The starting design was a 63-residue minibinder modelled against an archaeal DUF2283 domain-containing protein.

Target: MEKRKFVFMYDDFSDRLLISCKDKNETISGSARVLNLVLTFTTNNKVVGIELKNASKYLESLRINPKILNNLSNAEIVFQQQRDGYLIYFILYAGEEVERVPYNVISREPILN

Starting design: ERLLNWDDVGLHQVKLYEDEDDDGNDVYIIYVIDFEEGKIKAYYFTDEDEALKKYEEIVKELQ

This is the structural model for those sequences.
């Protein structure tokens, strides 16, 4: 089984964390905004991209050192649909340091553009 | 901030955002996500028309 490869960037100019994992054969249908989060979907309603605005402040609110954003060696997302919304984990890697950052989205239906 | 435009162009995705700098002035940001090389590039503009021109140039070149 082939591991998903994530494309990632922390843009400290705008304090925006971008993480994306789209395969060649997937087609983007649109994006939806939920608070500080922008989700990108394929035509099959798969989440293939996520962007978090104010990422450093969000990490601080969880008592996570935001300096990890400036030293990323890898980043991943895990998206889980739940009964009343979504649970998203940002998995941030800086060398041997790993932070699992939760983001809960409460919605009765998927948020689509 | 606002996502003004996006395109899915082959092995790339291009996004154009309208955002604000620390002083509250408009800034326009283009992200070019390269899924083949695994990189993201950013371009910054203070003028919307210049940003839109660059956006269209990038999309056209990737086609």
């Amino acid at each position: 089984m082939e591991k998903r490869k994530f494309v990632f960037m922390y843009d400290d100019f705008s304090d925006r964390l971008l993480i994306s994992c789209k395969d060649k054969n997937e087609t983007i249908s649109g994006s939806a905004r939920v608070l500080n989060l922008v989700l990108t979907f394929t035509t099959n309603n798969k989440v293939v991209g996520i962007e978090l605005k104010n990422a450093s402040k969000y990490l601080e609110s969880l008592r996570i050192n935001p300096k990890i954003l400036n030293n990323l060696s890898n980043a991943e997302i895990v998206f889980q649909q739940q009964r009343d919304g979504y649970l998203i984990y940002f998995i941030l890697y800086a060398g041997e340091e790993v932070e699992r950052v939760p983001y809960n989205v409460i919605s009765r239906e998927p948020i689509l553009n | 901030e606002r996502l003004l435009n996006w395109d899915d162009v082959g092995l790339h995705q291009v996004k154009l955002y309208e955002d604000e700098d620390d002083d509250g002035n408009d800034v326009y940001i283009i992200y070019v996500i390269d899924f083949e090389e695994g990189k993201i590039k950013a371009y910054y503009f203070t003028d919307e028309d210049e940003a839109l021109k660059k956006y269209e140039e990038i999309v056209k070149e990737l086609q």

The structures and outcomes described here are all in silico predictions, with nothing measured at the bench.

The binder lay with four strands against the target's strands and adjoining loops. Its Trp6, Asp8 and Gln13 gathered around the target's Ile28, while its Val27, Ile29 and Tyr44 met the target's Phe13. Its Tyr31, Phe35 and Ile40 covered a stretch including the target's Val7, Met9, Asp11, Leu18 and Ser20. Its Glu1, Lys15, Tyr17 and Asp19 faced a charged patch formed by the target's Arg16, Arg33, Glu51 and Lys53.

The first mutant combined Glu1→Ala and Tyr44→Arg. The binder's Glu1, at its N-terminus, had formed salt bridges with the target's Arg16 and Arg33, and Tyr44, on the fourth strand, had hydrogen-bonded to the target's Asp11 and rested on Phe13. There was reason to expect that the pair made binding much weaker, and the starting design was kept. Ala1 held only a backbone hydrogen bond to Arg33, while Arg44 paired with Asp11 and still reached Phe13. The lost N-terminal salt bridges were a plausible cause, though the two mutations could not be separated.

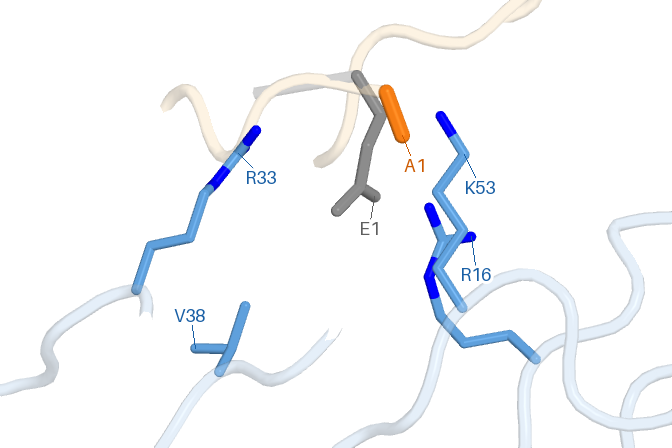
Glu1→Ala near the target's Arg16, Arg33 and Lys53, with the old side chain in gray, the new one in orange and target residues in blue. Dashes in these pictures mark polar contacts in a single prediction; the description keeps to bonds found in a majority of the models.

Gln13→Leu altered a residue on the binder's second strand that had packed against the target's Ile28. After this mutation, the binder was predicted to bind tighter, and it became the best design so far. Leu13 only grazed the target's Ile28 and Thr40, while the binder's Lys15 gained a hydrogen bond to the target's Ser31. A nonpolar side chain may have suited the neighbourhood of Ile28 better than an amide, although such light contacts explained little.

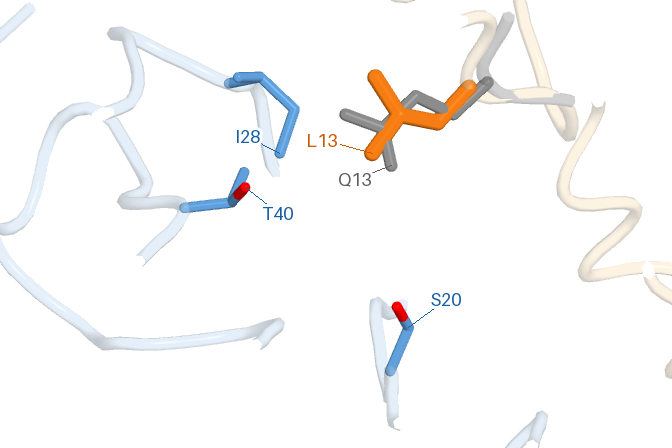
Gln13→Leu with the target's Ser20, Ile28 and Thr40.

Lys39→Asn came next, at a fourth-strand position that had just brushed the target's Val7. For this mutant, binding was expected to stay about level with the best design so far, and the mutation was not carried forward. Asn39 touched Val7 just as lightly, suggesting that this position contributed little to the interface.

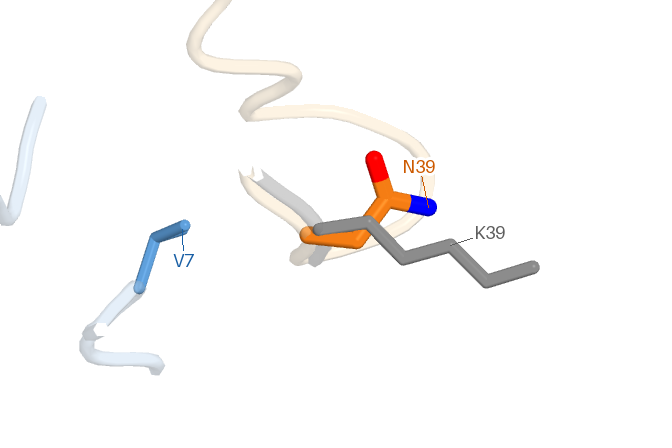
Lys39→Asn beside the target's Val7.

Lys15→Arg and Asp19→Glu were made together on the second strand. The binder's Lys15 had hydrogen-bonded to the target's Ser31 and Thr40 and paired with Glu51, and Asp19 had formed salt bridges with the target's Arg16 and Lys53. The predictions gave reason to expect stronger binding, and both mutations joined Leu13 in the best design so far. Arg15 and Glu19 kept those polar contacts, and Glu19 added a hydrogen bond to the target's Ser14. The binder's Tyr31 gave up its own bond to Ser14 and settled against the target's Met9. Longer side chains of the same charge may have reached their partners more easily, but neither mutation could be credited alone.

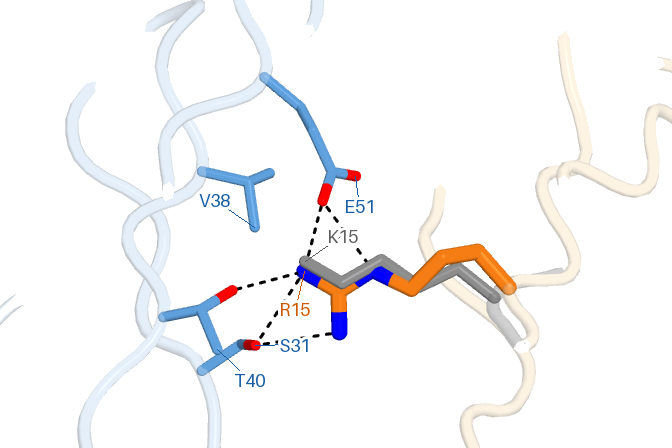
Lys15→Arg with the target's Ser31, Thr40 and Glu51.

Another mutant paired Glu37→Lys with Ile40→Leu. The binder's Glu37, in a loop, had barely reached the target's Lys5, while Ile40, on the fourth strand, had lain against the target's Val7, Phe8 and Met9. With these changes the binder was predicted to bind more loosely, and neither was kept. Lys37 found no stable partner. Leu40 exchanged Phe8 for the target's Leu18, and the binder's Tyr31 lost its contact with Met9. Either a positive charge near Lys5 or a differently branched side chain in the hydrophobic patch could have been responsible.

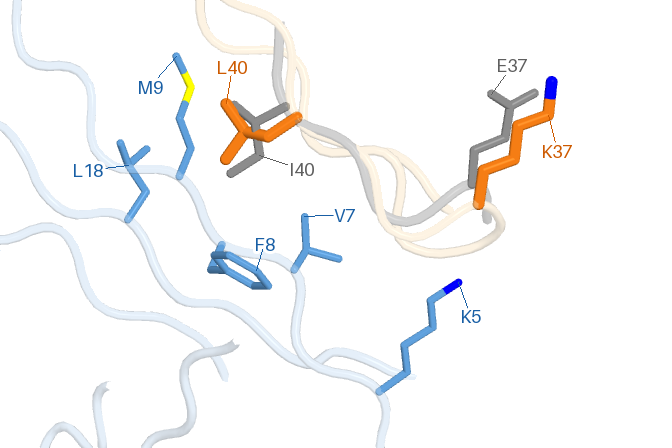
Ile40→Leu and Glu37→Lys with the target's Lys5, Val7, Phe8, Met9 and Leu18.

Tyr17→Ser removed a ring from the binder's second strand that had packed against the target's Arg16, Val38 and Glu51 and hydrogen-bonded to Glu51. Binding was expected to fall far below that of the best design so far, which stayed in place. Ser17 made only a hydrogen bond to Arg16. The binder's Arg15 lost its bonds to the target's Ser31 and Thr40 and sat close to the like-charged Arg16, which also lost its salt bridge with the binder's Glu1. The tyrosine probably both filled this space and organized the charged side chains around it.

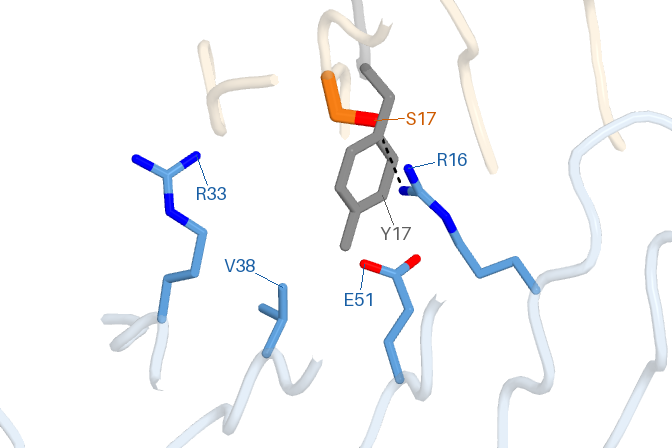
Tyr17→Ser among the target's Arg16, Arg33, Val38 and Glu51.

Phe35→Tyr added a hydroxyl to a binder loop residue that had rested on the target's Val7, Ser20 and Lys22. There was reason to expect that it strengthened binding, and this mutant became the best design so far. Tyr35 hydrogen-bonded to Ser20 and packed against Ser20, Cys21 and Lys22, although it no longer lay on Val7. Tyrosine seemed to suit this partly polar surface by preserving the aromatic ring while giving the serine a partner.

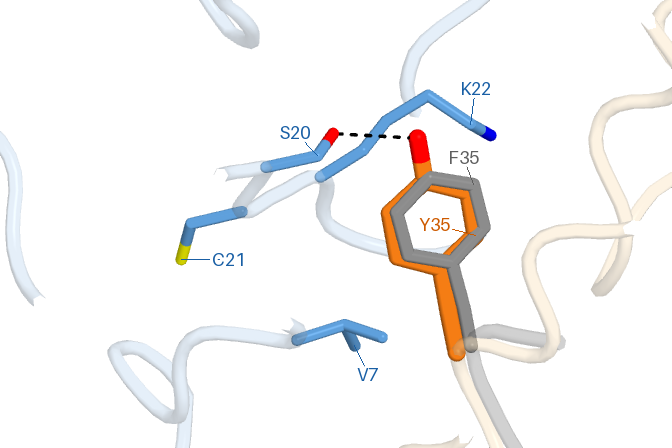
Phe35→Tyr with the target's Val7, Ser20, Cys21 and Lys22.

Tyr17→Ser was then made in the design carrying Tyr35, where Tyr17 had still contacted the target's Arg16 and Glu51. After the mutation, the binder was predicted to bind far more loosely, and tyrosine was retained. Ser17 scarcely touched Arg16, and the binder's Arg15 again lost its hydrogen bond to the target's Ser31. Seeing this in two backgrounds supported the idea that serine was too small to do the ring's work.

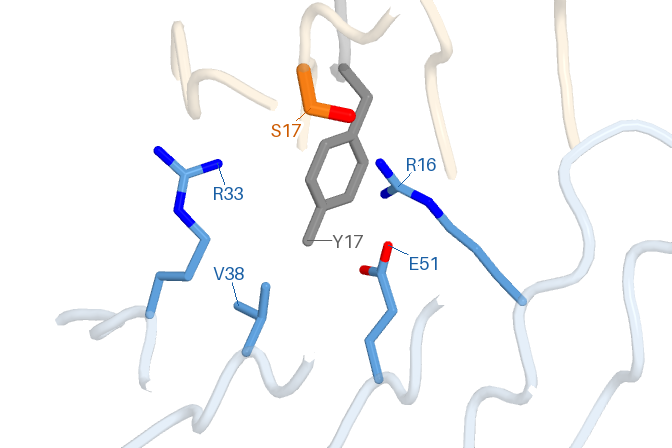
Tyr17→Ser in the Tyr35 background, with the target's Arg16, Val38 and Glu51.

Tyr31→Arg changed a residue on the binder's third strand that had packed against the target's Met9, Asp11, Arg16 and Leu18 and hydrogen-bonded to both Asp11 and Arg16. Predicted binding dropped sharply relative to the best design so far, and the mutation was discarded. Arg31 formed a salt bridge with Asp11 and a hydrogen bond to the target's Ser14, but it left Met9 and brought a positive charge close to Arg16. With opposite charges side by side on the target, a neutral hydroxyl able to bond with both was apparently the better match.

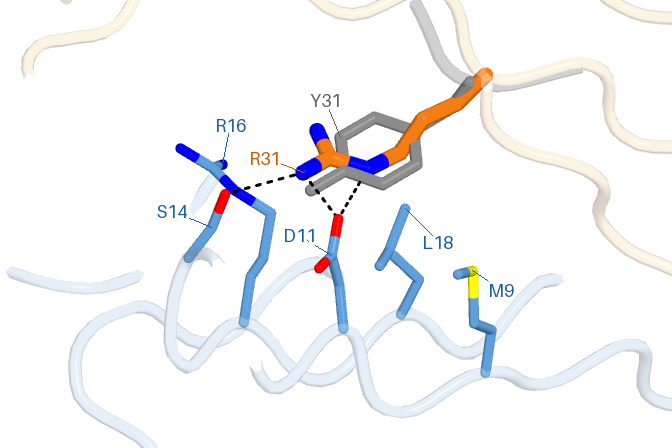
Tyr31→Arg with the target's Met9, Asp11, Ser14, Arg16 and Leu18.

Glu1→Lys reversed the charge of the binder residue that had paired with the target's Arg16 and Arg33 and lain against Lys53. There was reason to expect much weaker binding, so Glu1 stayed. Lys1 made only glancing contact with Arg33, and both salt bridges were gone. This single mutation suggested that the basic patch needed an acidic partner, consistent with the earlier mutant containing Ala1.

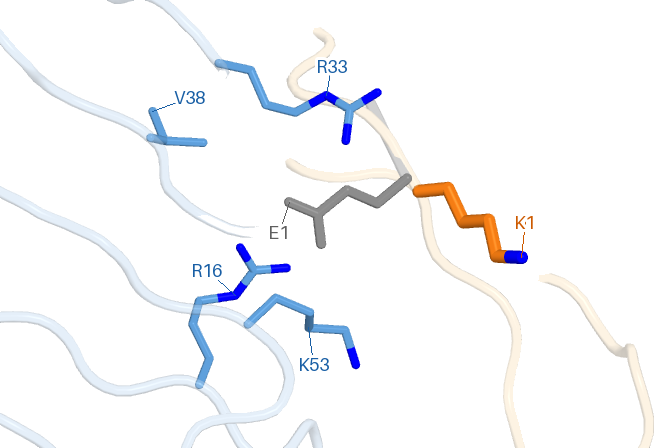
Glu1→Lys facing the target's Arg16, Arg33 and Lys53.

Glu1→Lys was also combined with Tyr31→Pro, replacing both the binder's acid at the basic patch and its ring over the target's Met9, Asp11, Arg16 and Leu18. This binder was predicted to bind far more loosely and was set aside. It could not be placed reliably on the target, so no new contacts could be read. Proline lacks a backbone NH and tends to disrupt strands, but Lys1 had been damaging by itself, leaving the proline's share uncertain.

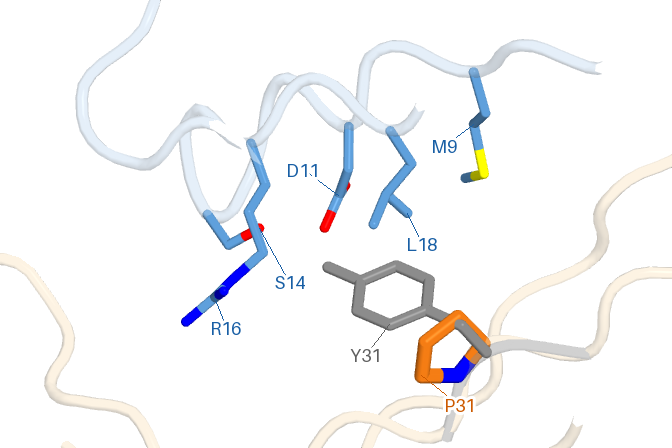
Tyr31→Pro with the target's Met9, Asp11, Arg16 and Leu18.

Tyr31→Trp put a larger ring in place of the binder tyrosine that had bonded to the target's Asp11 and Arg16. Binding was expected to decrease greatly relative to the best design so far, which was unchanged. Trp31 still packed against the target's Met9, Asp11, Arg16 and Leu18, but made neither hydrogen bond. Aromatic bulk alone seemed insufficient, probably because it covered two charged groups without satisfying them.

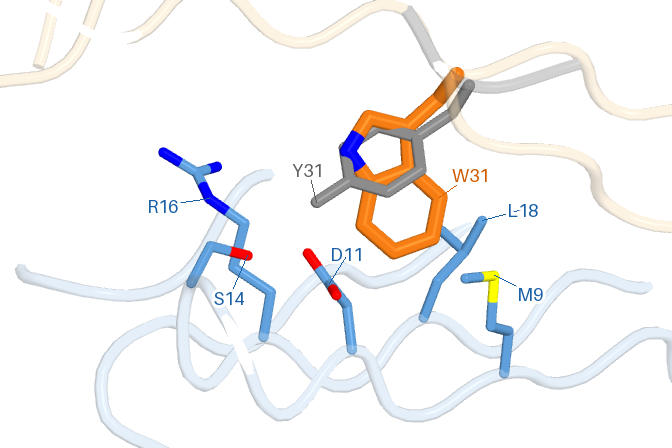
Tyr31→Trp against the target's Met9, Asp11, Arg16 and Leu18.

Ala42→Phe enlarged a residue on the binder's fourth strand that had only skimmed the target's Met9. There was reason to expect that it weakened binding greatly, and it was not adopted. Phe42 packed against the target's Met9, Asp11 and Leu18, all of which the binder's Tyr31 already touched, and Tyr31 lost its hydrogen bond to Asp11. The new ring probably crowded the tyrosine, costing more than the added packing returned.

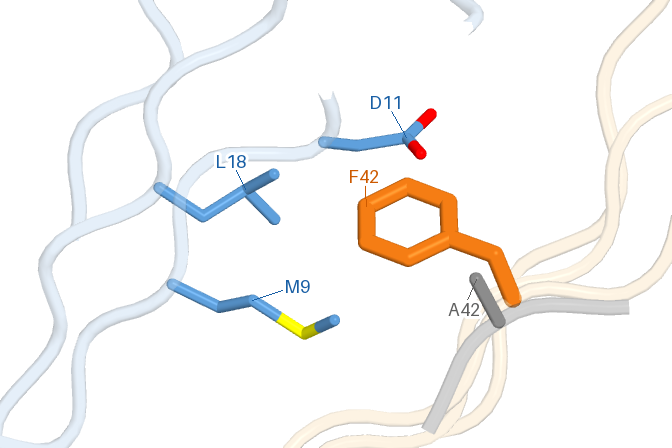
Ala42→Phe with the target's Met9, Asp11 and Leu18.

Tyr31→Ser kept a hydroxyl but removed the binder ring that had spanned the target's Met9, Asp11, Arg16 and Leu18. After this mutation, the binder was expected to bind much more loosely, and Tyr31 remained. The prediction gave no dependable arrangement of the complex. Taken with the arginine and tryptophan mutants, this suggested that the site needed both the ring's packing and a hydroxyl held at its far end.

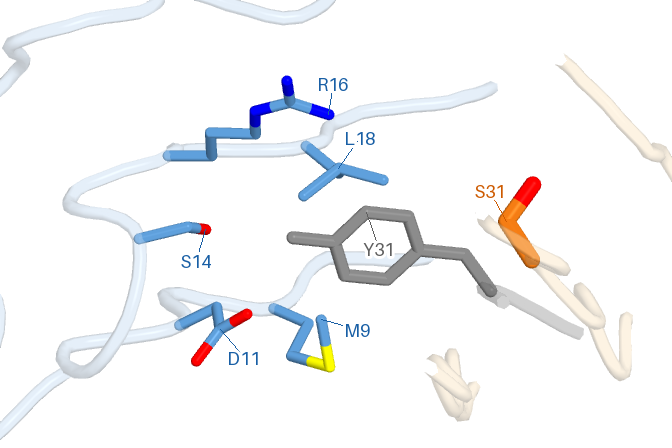
Tyr31→Ser with the target's Met9, Asp11, Ser14, Arg16 and Leu18.

Tyr17→Ile was paired with Lys39→Arg. The binder's Tyr17 had packed against the target's Arg16 and Glu51 and bonded to the latter, while Lys39 had lightly touched the target's Val7. Binding was expected to decrease relative to the best design so far, and both mutations were dropped. Ile17 retained the packing on Arg16 but lost Glu51, and Arg39 remained peripheral. Position 17 was the likelier cause, though it was not isolated here. The decline was milder than with serine, perhaps because isoleucine replaced some of the ring's bulk.

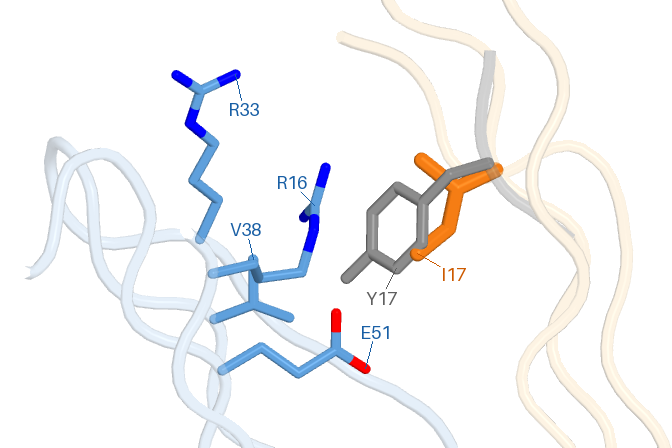
Tyr17→Ile among the target's Arg16, Arg33, Val38 and Glu51.

Ala42→Val returned to the binder's alanine at the edge of the target's Met9. There was reason to expect binding neither stronger nor weaker, and the alanine was kept. Val42 packed against Met9, while the binder's Ile29 lost contact with the target's Phe13. Unlike phenylalanine, valine seemed small enough to leave the binder's Tyr31 undisturbed.

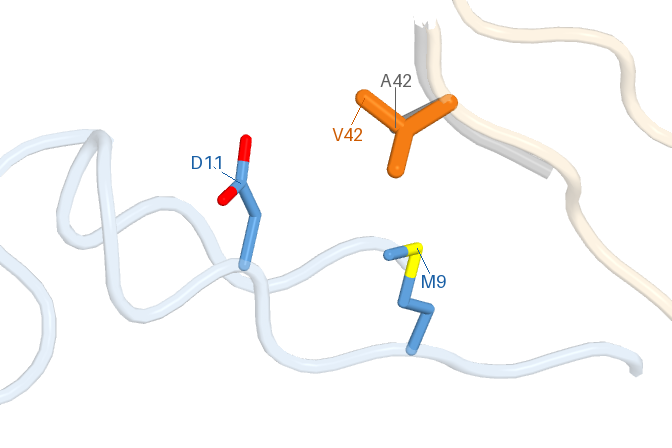
Ala42→Val beside the target's Met9 and Asp11.

The best design overall carried Gln13→Leu, Lys15→Arg, Asp19→Glu and Phe35→Tyr. It was predicted to bind far better than the starting design, with a confidently modelled interface.

Final design: ERLLNWDDVGLHLVRLYEEEDDDGNDVYIIYVIDYEEGKIKAYYFTDEDEALKKYEEIVKELQ

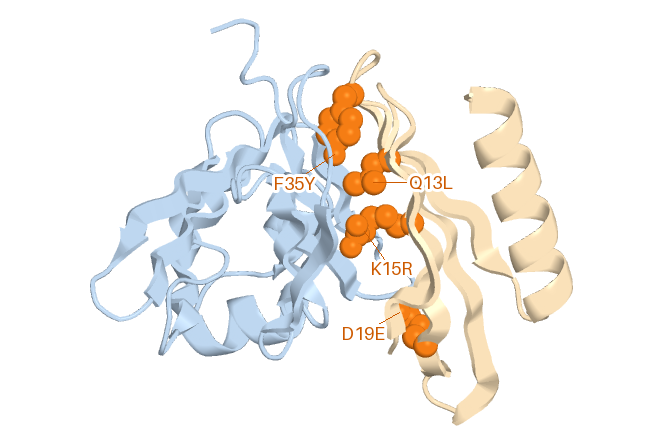
The final complex, with the target in pale blue, the binder in pale orange and the side chains that differ from the start as orange spheres.

The predictions favored a binder built around tyrosines that both packed and hydrogen-bonded: Tyr31 at the target's Asp11 and Arg16, Tyr17 at Glu51 and Tyr35 at Ser20. They also favored complementary charges, with the binder's Glu1 facing the target's Arg16 and Arg33 and, as a pair, Arg15 facing Glu51 and Glu19 facing Arg16 and Lys53. Leucine was preferred to glutamine at binder position 13, near the target's Ile28. The binder's Ile40 and Tyr44 looked worth keeping, although each was changed only alongside another residue, and its contacts through Trp6, Asp8, Val27 and Ile29 went untested. Binder position 39 tolerated asparagine, and position 42 accepted alanine or valine. The predictions argued against a positive charge at binder positions 1 or 31, against shrinking Tyr17 or replacing Tyr31, and against a large ring at position 42, even where it added contacts.